# Exploring a minibinder's interface with a bacterial ASCH domain

The target is a bacterial ASCH domain-containing protein. Its binding site consists mostly of loops, where aromatic side chains lie alongside acidic ones.

Target sequence: MTKAEIIALAERCEGADLKALSIKQPYPHHIFHDGKDVENRDWPTKGRGWFIVHAGVSKTELADSQMELPRGGIVGMARIVDCVTEMESHWFFGRYGFVLRDAFPVPLIPCRGQLGFFAPPQEALDALASALRAIAEGMEE

Starting minibinder, 83 residues: MSFLEVFRRAGDPERAAELMRELVAEHRDDPDFLETLRERNRIHQELYEITPNAREMREHARKRIRYYQIGIAEYERLQAARQ

Modelled complex:
């Protein structure tokens, strides 16, 4: 991703032009760090493009070694490019798969999750925008 | 037939085993197919190991590991039968 693309995402956060999806750990960790390229769901979406990855509060799928993974807030972003019922990905097992690209983590921004795609409160969106602008500031053009 | 078609069409373990043997038979003259099966098996074993408490993912990985192991055994059986 370029500096300009990250700044454009920050502007979208500031304008409340992004939705979040709550995902249980450890799956956000695997999306950001282990090449997990699909989110498994029992429901489809027509939504495409950038969304905010929210890590839910649940510990139910965490081993003891994973208890330090960030939960209960925004943990990054990803881009949905397709919604499929079949996919060659080793990570796909759901009825539907939201195909993901360009996922990246951010430091935890606490906020409540909701079922489905939801609009985070503006305070959380502004914090995310600040984190994105800090990332962009560290990049060379 | 592809691996994806096997996974889509398999309704139970016996049907999955039949489809896997058919897929392997289609590739019995491909000298690289055994390594393809072993590589897919290894990948799913890694998925199983890095998701120690994620029940659905582990169940998915274990199922595919079983299918690939059936495939490996069948490929080796077909090569041995050529001797």
């Amino acid at each position: 991703m370029t500096k300009a693309e990250i700044i454009a995402l920050a502007e979208r956060c500031e304008g409340a032009d992004l939705k979040a999806l709550s995902i249980k750990q450890p799956y956000p960790h695997h999306i950001f760090h282990d090449g997990k390229d699909v989110e498994n769901r029992d429901w489809p979406t027509k939504g495409r493009g950038w969304f905010i990855v929210h890590a839910g509060v649940s510990k139910t799928e965490l081993a003891d070694s994973q208890m330090e993974l960030p939960r209960g807030g925004i943990v990054g972003m990803a881009r949905i490019v397709d919604c499929v019922t079949e996919m060659e990905s080793h990570w796909f097992f759901g009825r539907y798969g939201f195909v993901l690209r360009d996922a990246f983590p951010v430091p935890l921004i606490p906020c409540r999750g909701q079922l489905g795609f939801f609009a985070p409160p503006q305070e959380a969106l502004d914090a995310l925008a600040s984190a994105l602008r800090a990332i962009a500031e560290g990049m060379e053009e | 037939m592809s691996f994806l078609e096997v996974f889509r069409r398999a309704g139970d373990p016996e049907r999955a085993a039949e489809l896997m043997r058919e897929l392997v038979a289609e590739h019995r003259d491909d000298p690289d197919f055994l390594e393809t099966l072993r590589e897919r098996n290894r990948i799913h074993q890694e998925l199983y190991e890095i998701t120690p408490n994620a029940r659905e993912m582990r169940e998915h990985a274990r199922k595919r590991i079983r299918y690939y192991q059936i495939g490996i055994a069948e490929y080796e059986r077909l090569q041995a039968a050529r001797q």

On the target, one loop presents Glu86, Glu88, His90, Trp91 and Phe93, another runs from Thr60 to Ala63, and a helix supplies Tyr27 and His30. The binder meets them with helices 1, 3 and 4 and the loop joining the latter two.

Every structure and outcome here reflects a computed picture of the interface, with nothing measured at the bench. Each step makes one or more substitutions in the template, the best design so far, and is compared with it.

## 1. F7N

If F7N goes into the binder, is the complex more or less stable? More stable, by prediction. Neither phenylalanine nor asparagine at this helix 1 position keeps a steady hold on the target, and the binder's Asn53 loses its hydrogen bond to the backbone of target Thr60. The contacts do not explain the gain. F7N joins the template.

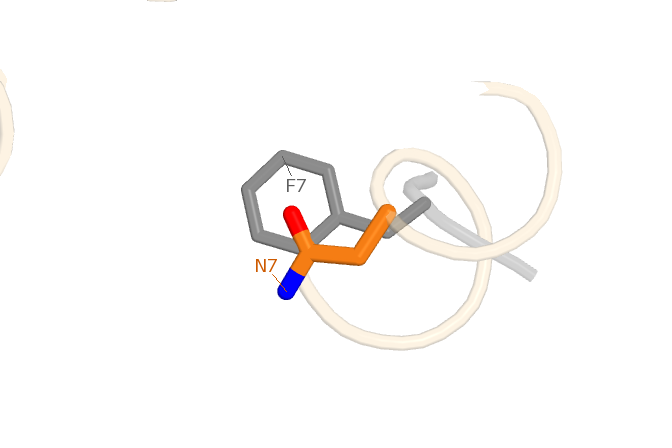
F7N, with the old side chain gray and the new one orange; target residues, blue in close-ups, are too distant to appear. The close-ups each come from a single predicted structure, whose polar contacts are dashed; the text counts only contacts that most of the models share.

## 2. L4A and R64M

Does the binder bind better or worse after L4A and R64M? Far worse, the prediction says. In helix 1, Leu4 rests against target Glu86, Met87 and Glu88. Alanine keeps the Glu86 contact and makes a backbone hydrogen bond to Glu88, but loses Met87. In helix 4, methionine gives up Arg64's hydrogen bond to the backbone of target Phe92.

The binder's His60 picks up a bond to that backbone, but its Ile50 leaves target Trp91 and its Glu5 nears the like charge of target Glu86. Either substitution could be responsible, and neither is kept.

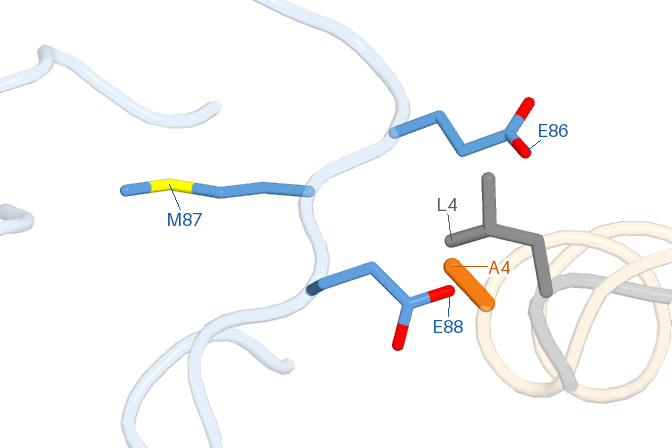
L4A beside target Glu86, Met87 and Glu88.

## 3. R8H and I50Y

What would you expect R8H and I50Y to do to binding strength? Probably weaken it greatly. In the template, Arg8 of helix 1 forms a salt bridge with target Glu86, while Ile50 of helix 3 lies against target Trp91 and makes a backbone hydrogen bond to target His30.

The variant cannot be placed reliably, so its contacts are unknown. A shorter, mostly neutral histidine may lose the salt bridge, or tyrosine may be too bulky. The template stands.

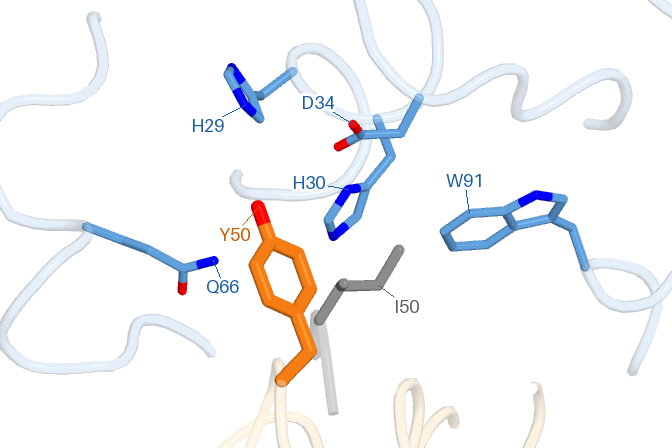
I50Y among target His29, His30, Asp34, Gln66 and Trp91.

## 4. L4D and H60F

L4D with H60F: good idea or bad idea for binding? Bad idea; predicted binding drops steeply, and no trustworthy arrangement of the complex emerges. Aspartate would put a negative charge where Leu4 meets target Glu86 and Glu88. In helix 4, His60 touches target Phe93 and hydrogen-bonds to the backbone of target His90, a bond that phenylalanine's ring cannot make. This step cannot separate the two effects, and both substitutions are dropped.

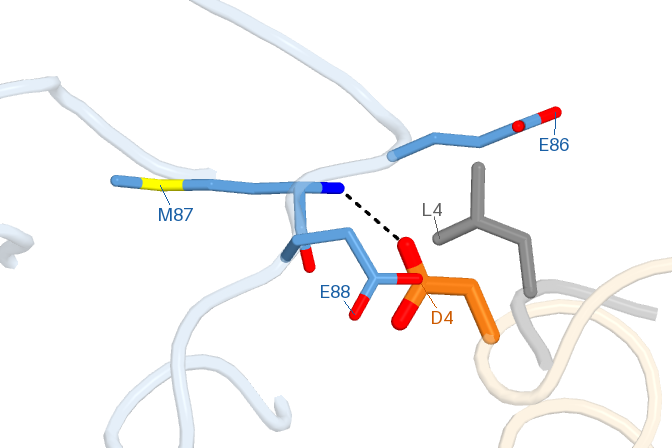
L4D next to target Glu86, Met87 and Glu88.

## 5. E49D

Does E49D raise, lower or preserve binding? It preserves it, as modelled. This helix 3 position has no lasting target contact with either acidic side chain, which probably explains why shortening it matters little. The binder's Arg8 gains some packing against target Glu86, but the template keeps Glu49.

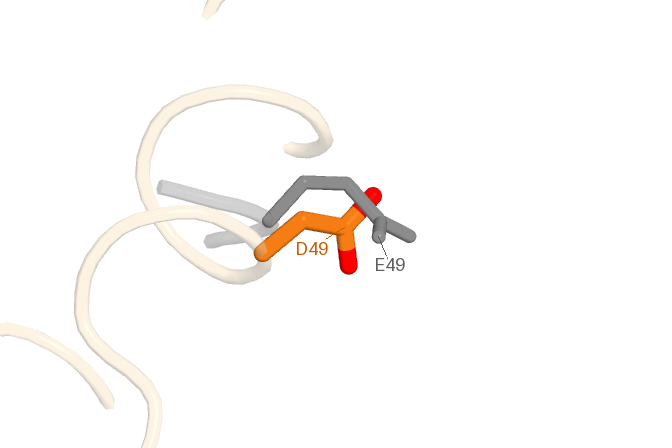
E49D, with no target residue near enough to be drawn.

## 6. N53G

Does N53G improve recognition of the target? Yes, predicted recognition improves. Asn53, in the binder's loop, lies against target Glu61 and Leu62 and hydrogen-bonds to the Leu62 backbone. Glycine only grazes that stretch, but its neighbours gain: Pro52 reaches target Gln66, and Ala54 forms a backbone-to-backbone hydrogen bond with target Glu61.

Glycine's small size and flexibility may let the two loops settle together. N53G enters the template alongside F7N.

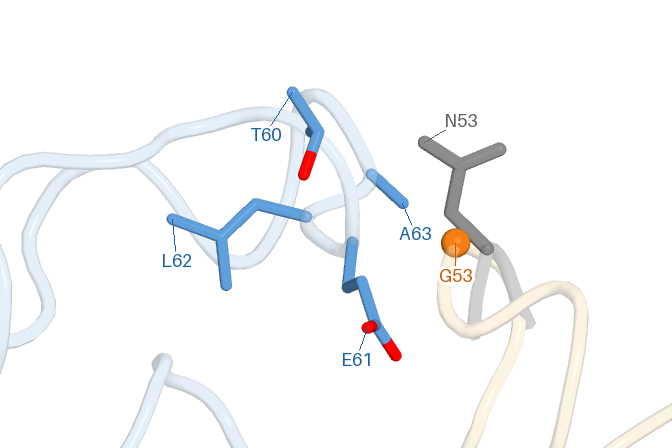
N53G by target Thr60, Glu61, Leu62 and Ala63.

## 7. H60F

With H60F alone in the binder, is the complex more or less stable? Much less stable, by prediction. Phenylalanine contacts target His90, Phe92 and Phe93 but forfeits histidine's hydrogen bond to the His90 backbone. The binder's Ala54 and Met57 also part from target Tyr27.

Even among aromatic neighbours, this position seems to need a polar ring to hold helix 4 in place. His60 stays.

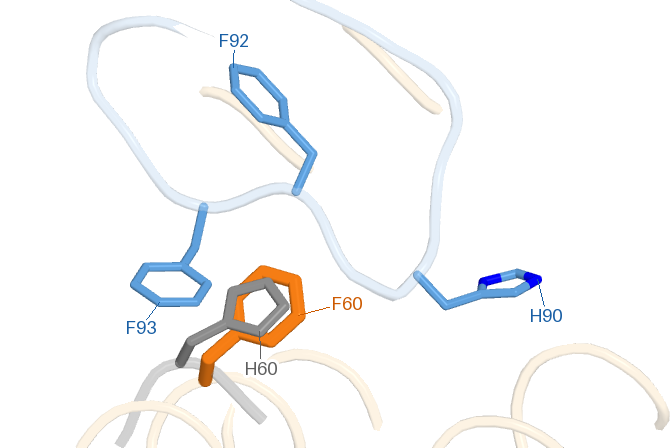
H60F against target His90, Phe92 and Phe93.

## 8. T51H

Is binding better or worse after T51H? Much worse, as computed. Thr51, in the binder's loop, only brushes target His30 and Trp91. Histidine presses on both and hydrogen-bonds to His30.

In exchange, the binder's Ile50 loses its own bond to His30 and its contact with Trp91, and its Pro52 leaves target Gln66. The larger ring appears to displace more useful interactions than it adds, and Thr51 remains.

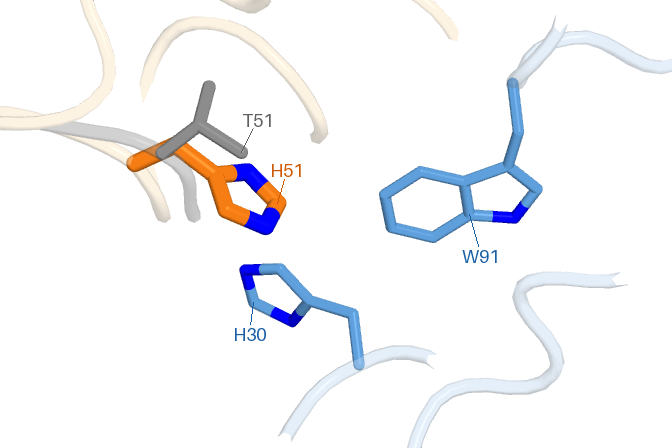
T51H with target His30 and Trp91.

## 9. A54M

What, if anything, should A54M do to the strength of binding? It is expected to weaken it. The binder's loop residue Ala54 touches target Tyr27 and shares a backbone hydrogen bond with target Glu61. Methionine reaches target Pro26, Tyr27 and His30, but that bond disappears.

The binder also loses Ile50's bond to target His30, Pro52's contact with target Gln66 and Met57's with target Tyr27. The extra bulk probably props the loop away, and A54M is not kept.

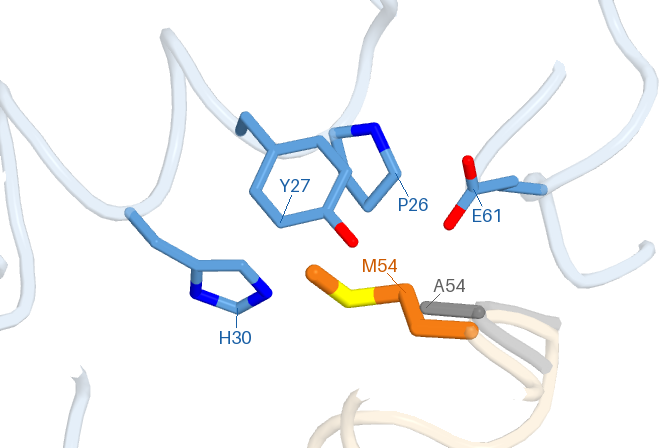
A54M near target Pro26, Tyr27, His30 and Glu61.

## 10. L47A

Is L47A a good or a bad idea for binding? A bad one; modelled affinity falls sharply. Leu47, in helix 3, sits against the rings of target His90 and Trp91. Alanine hardly reaches His90, and the binder's His60 loses its bond to that residue's backbone. Leucine's hydrophobic bulk likely supports this whole patch, and the template retains it.

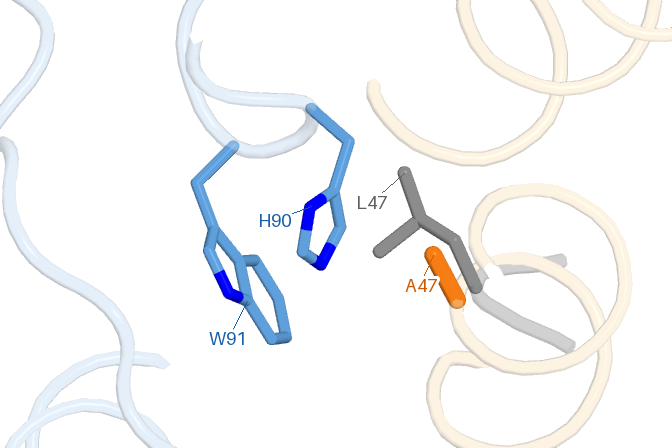
L47A facing target His90 and Trp91.

## 11. E39R and E56R

Do E39R and E56R together raise, lower or preserve binding? They are predicted to raise it. Position 39, in helix 3, makes no regular target contact before or after. In helix 4, Glu56 rests on target Phe93 but lies near the negative charge of target Glu61. Arginine keeps the Phe93 contact without that repulsion, although no new salt bridge appears.

Charge relief is a plausible cause, but neither substitution is tested alone. Both pass into the template.

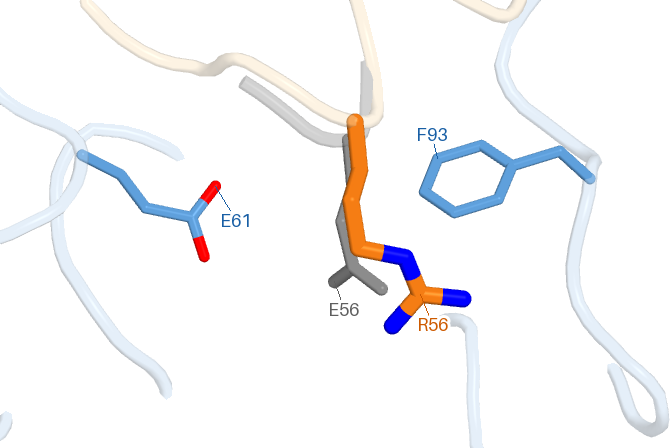
E56R alongside target Glu61 and Phe93.

## 12. E46I and T51H

Do E46I and T51H confer better recognition of the target? No, computed recognition worsens greatly, and the binder's placement becomes uncertain. In the template, Glu46 of helix 3 has no steady target partner, and Thr51 skims target His30 and Trp91. Crowding by histidine would fit step 8, though E46I may contribute. Neither is carried forward.

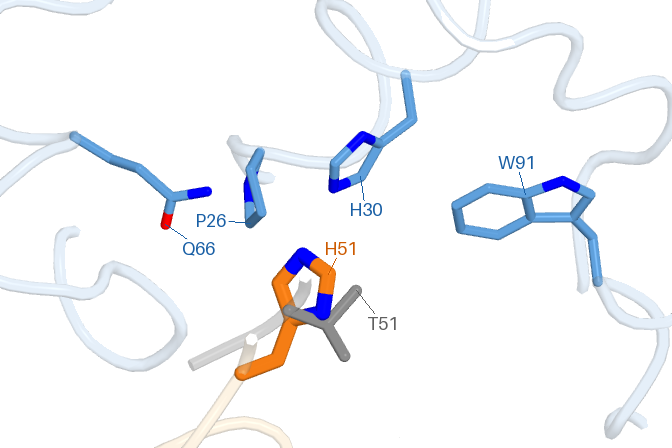
T51H amid target Pro26, His30, Gln66 and Trp91.

## 13. A54M

If A54M goes into the template that now carries Arg39 and Arg56, is the complex more or less stable? Far less stable, as modelled. Methionine again trades the backbone bond with target Glu61 for contacts with target Pro26, Tyr27 and His30.

The binder's Thr51 settles against target Trp91, but its Ile50 loses both bond and packing with target His30, and its Pro52 leaves target Gln66. The loop still seems short of room, so Ala54 stays.

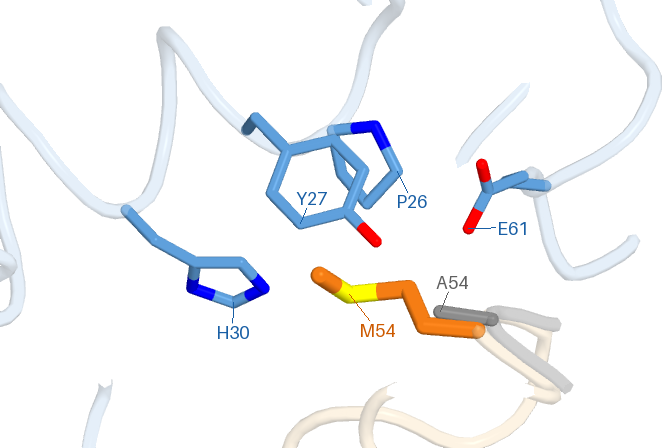
A54M shown with target Pro26, Tyr27, His30 and Glu61.

## 14. H60F

Does the present template bind better or worse after H60F? Far worse, by prediction. As in step 7, phenylalanine lies against target His90, Phe92 and Phe93 without the hydrogen bond, and the binder's Met57 loses target Tyr27. Added aromatic contact apparently cannot replace these interactions, and the template is unchanged.

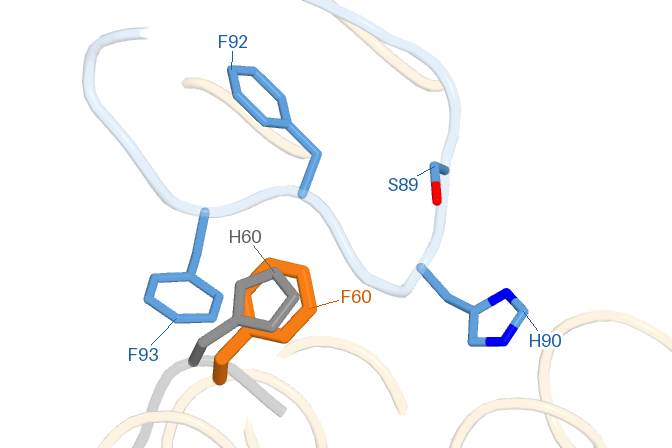
H60F beside target Ser89, His90, Phe92 and Phe93.

## 15. A54R and H60F

What effect on binding would you expect from A54R with H60F? Probably a severe weakening. No dependable model of the complex results, so the new contacts cannot be read. The template's bonds from Ala54 to target Glu61 and from His60 to target His90 are both at risk. H60F alone could account for the loss, and a long arginine may also crowd the loop. Both are discarded.

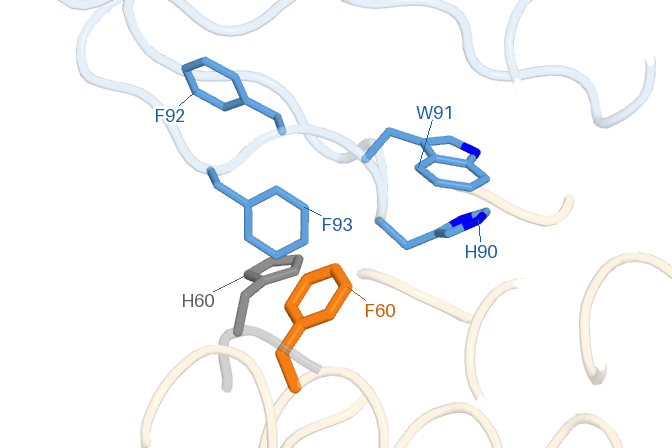
H60F among target His90, Trp91, Phe92 and Phe93.

## 16. T51H

T51H by itself on this template: good idea or bad for binding? Bad; expected affinity drops heavily. Where Thr51 lightly meets target His30 and Trp91, the histidine variant yields no reliable fit to examine. The loss occurs without E46I and agrees with the crowding inferred in step 8. Thr51 is kept.

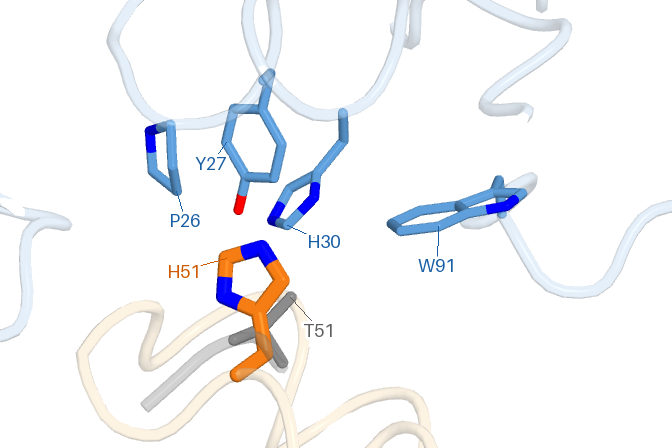
T51H near target Pro26, Tyr27, His30 and Trp91.

## What does this target want from a binder?

The best design carries F7N, E39R, N53G and E56R. It is predicted to bind far better than the start, with a confidently modelled interface.

Final sequence: MSFLEVNRRAGDPERAAELMRELVAEHRDDPDFLETLRRRNRIHQELYEITPGARRMREHARKRIRYYQIGIAEYERLQAARQ

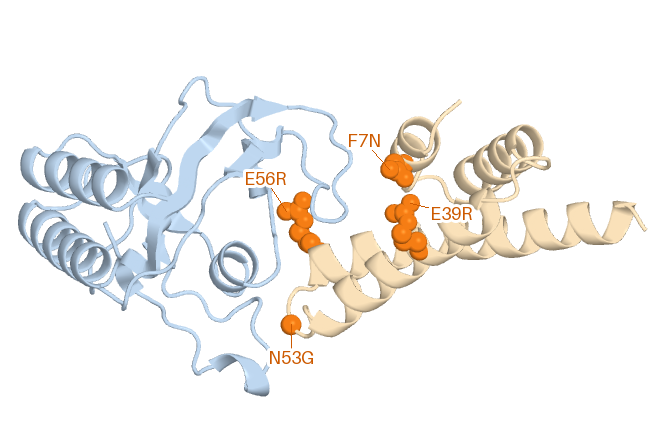
The whole final complex, with the target pale blue, the binder pale orange and side chains that differ from the start as orange spheres.

The predictions favor covering the target's aromatic residues. The binder's Ile43, His44 and Leu47 meet target His90, its Leu47, Ile50 and Met57 meet target Trp91, and its Arg56, Met57 and His60 meet target Phe93. The clearest preferences are for hydrophobic bulk at binder position 47 and a hydrogen-bonding ring at 60, where alanine and phenylalanine, respectively, fare poorly.

They also favor a compact binder loop, with Thr51, Gly53 and Ala54. This seems to preserve the backbone hydrogen bonds from Ile50 to target His30 and from Ala54 to target Glu61. Larger side chains at 51 and 54 are disfavored even when they add contacts of their own.

Near the target's acidic residues, the favored design keeps Leu4 against target Glu86 and Glu88, with salt bridges from Arg8 to Glu86 and from Arg40 to Glu88, and has arginine at 56. The predictions lean toward keeping these positive charges and avoiding acidic side chains at 4 and 56, although that evidence comes only from paired substitutions.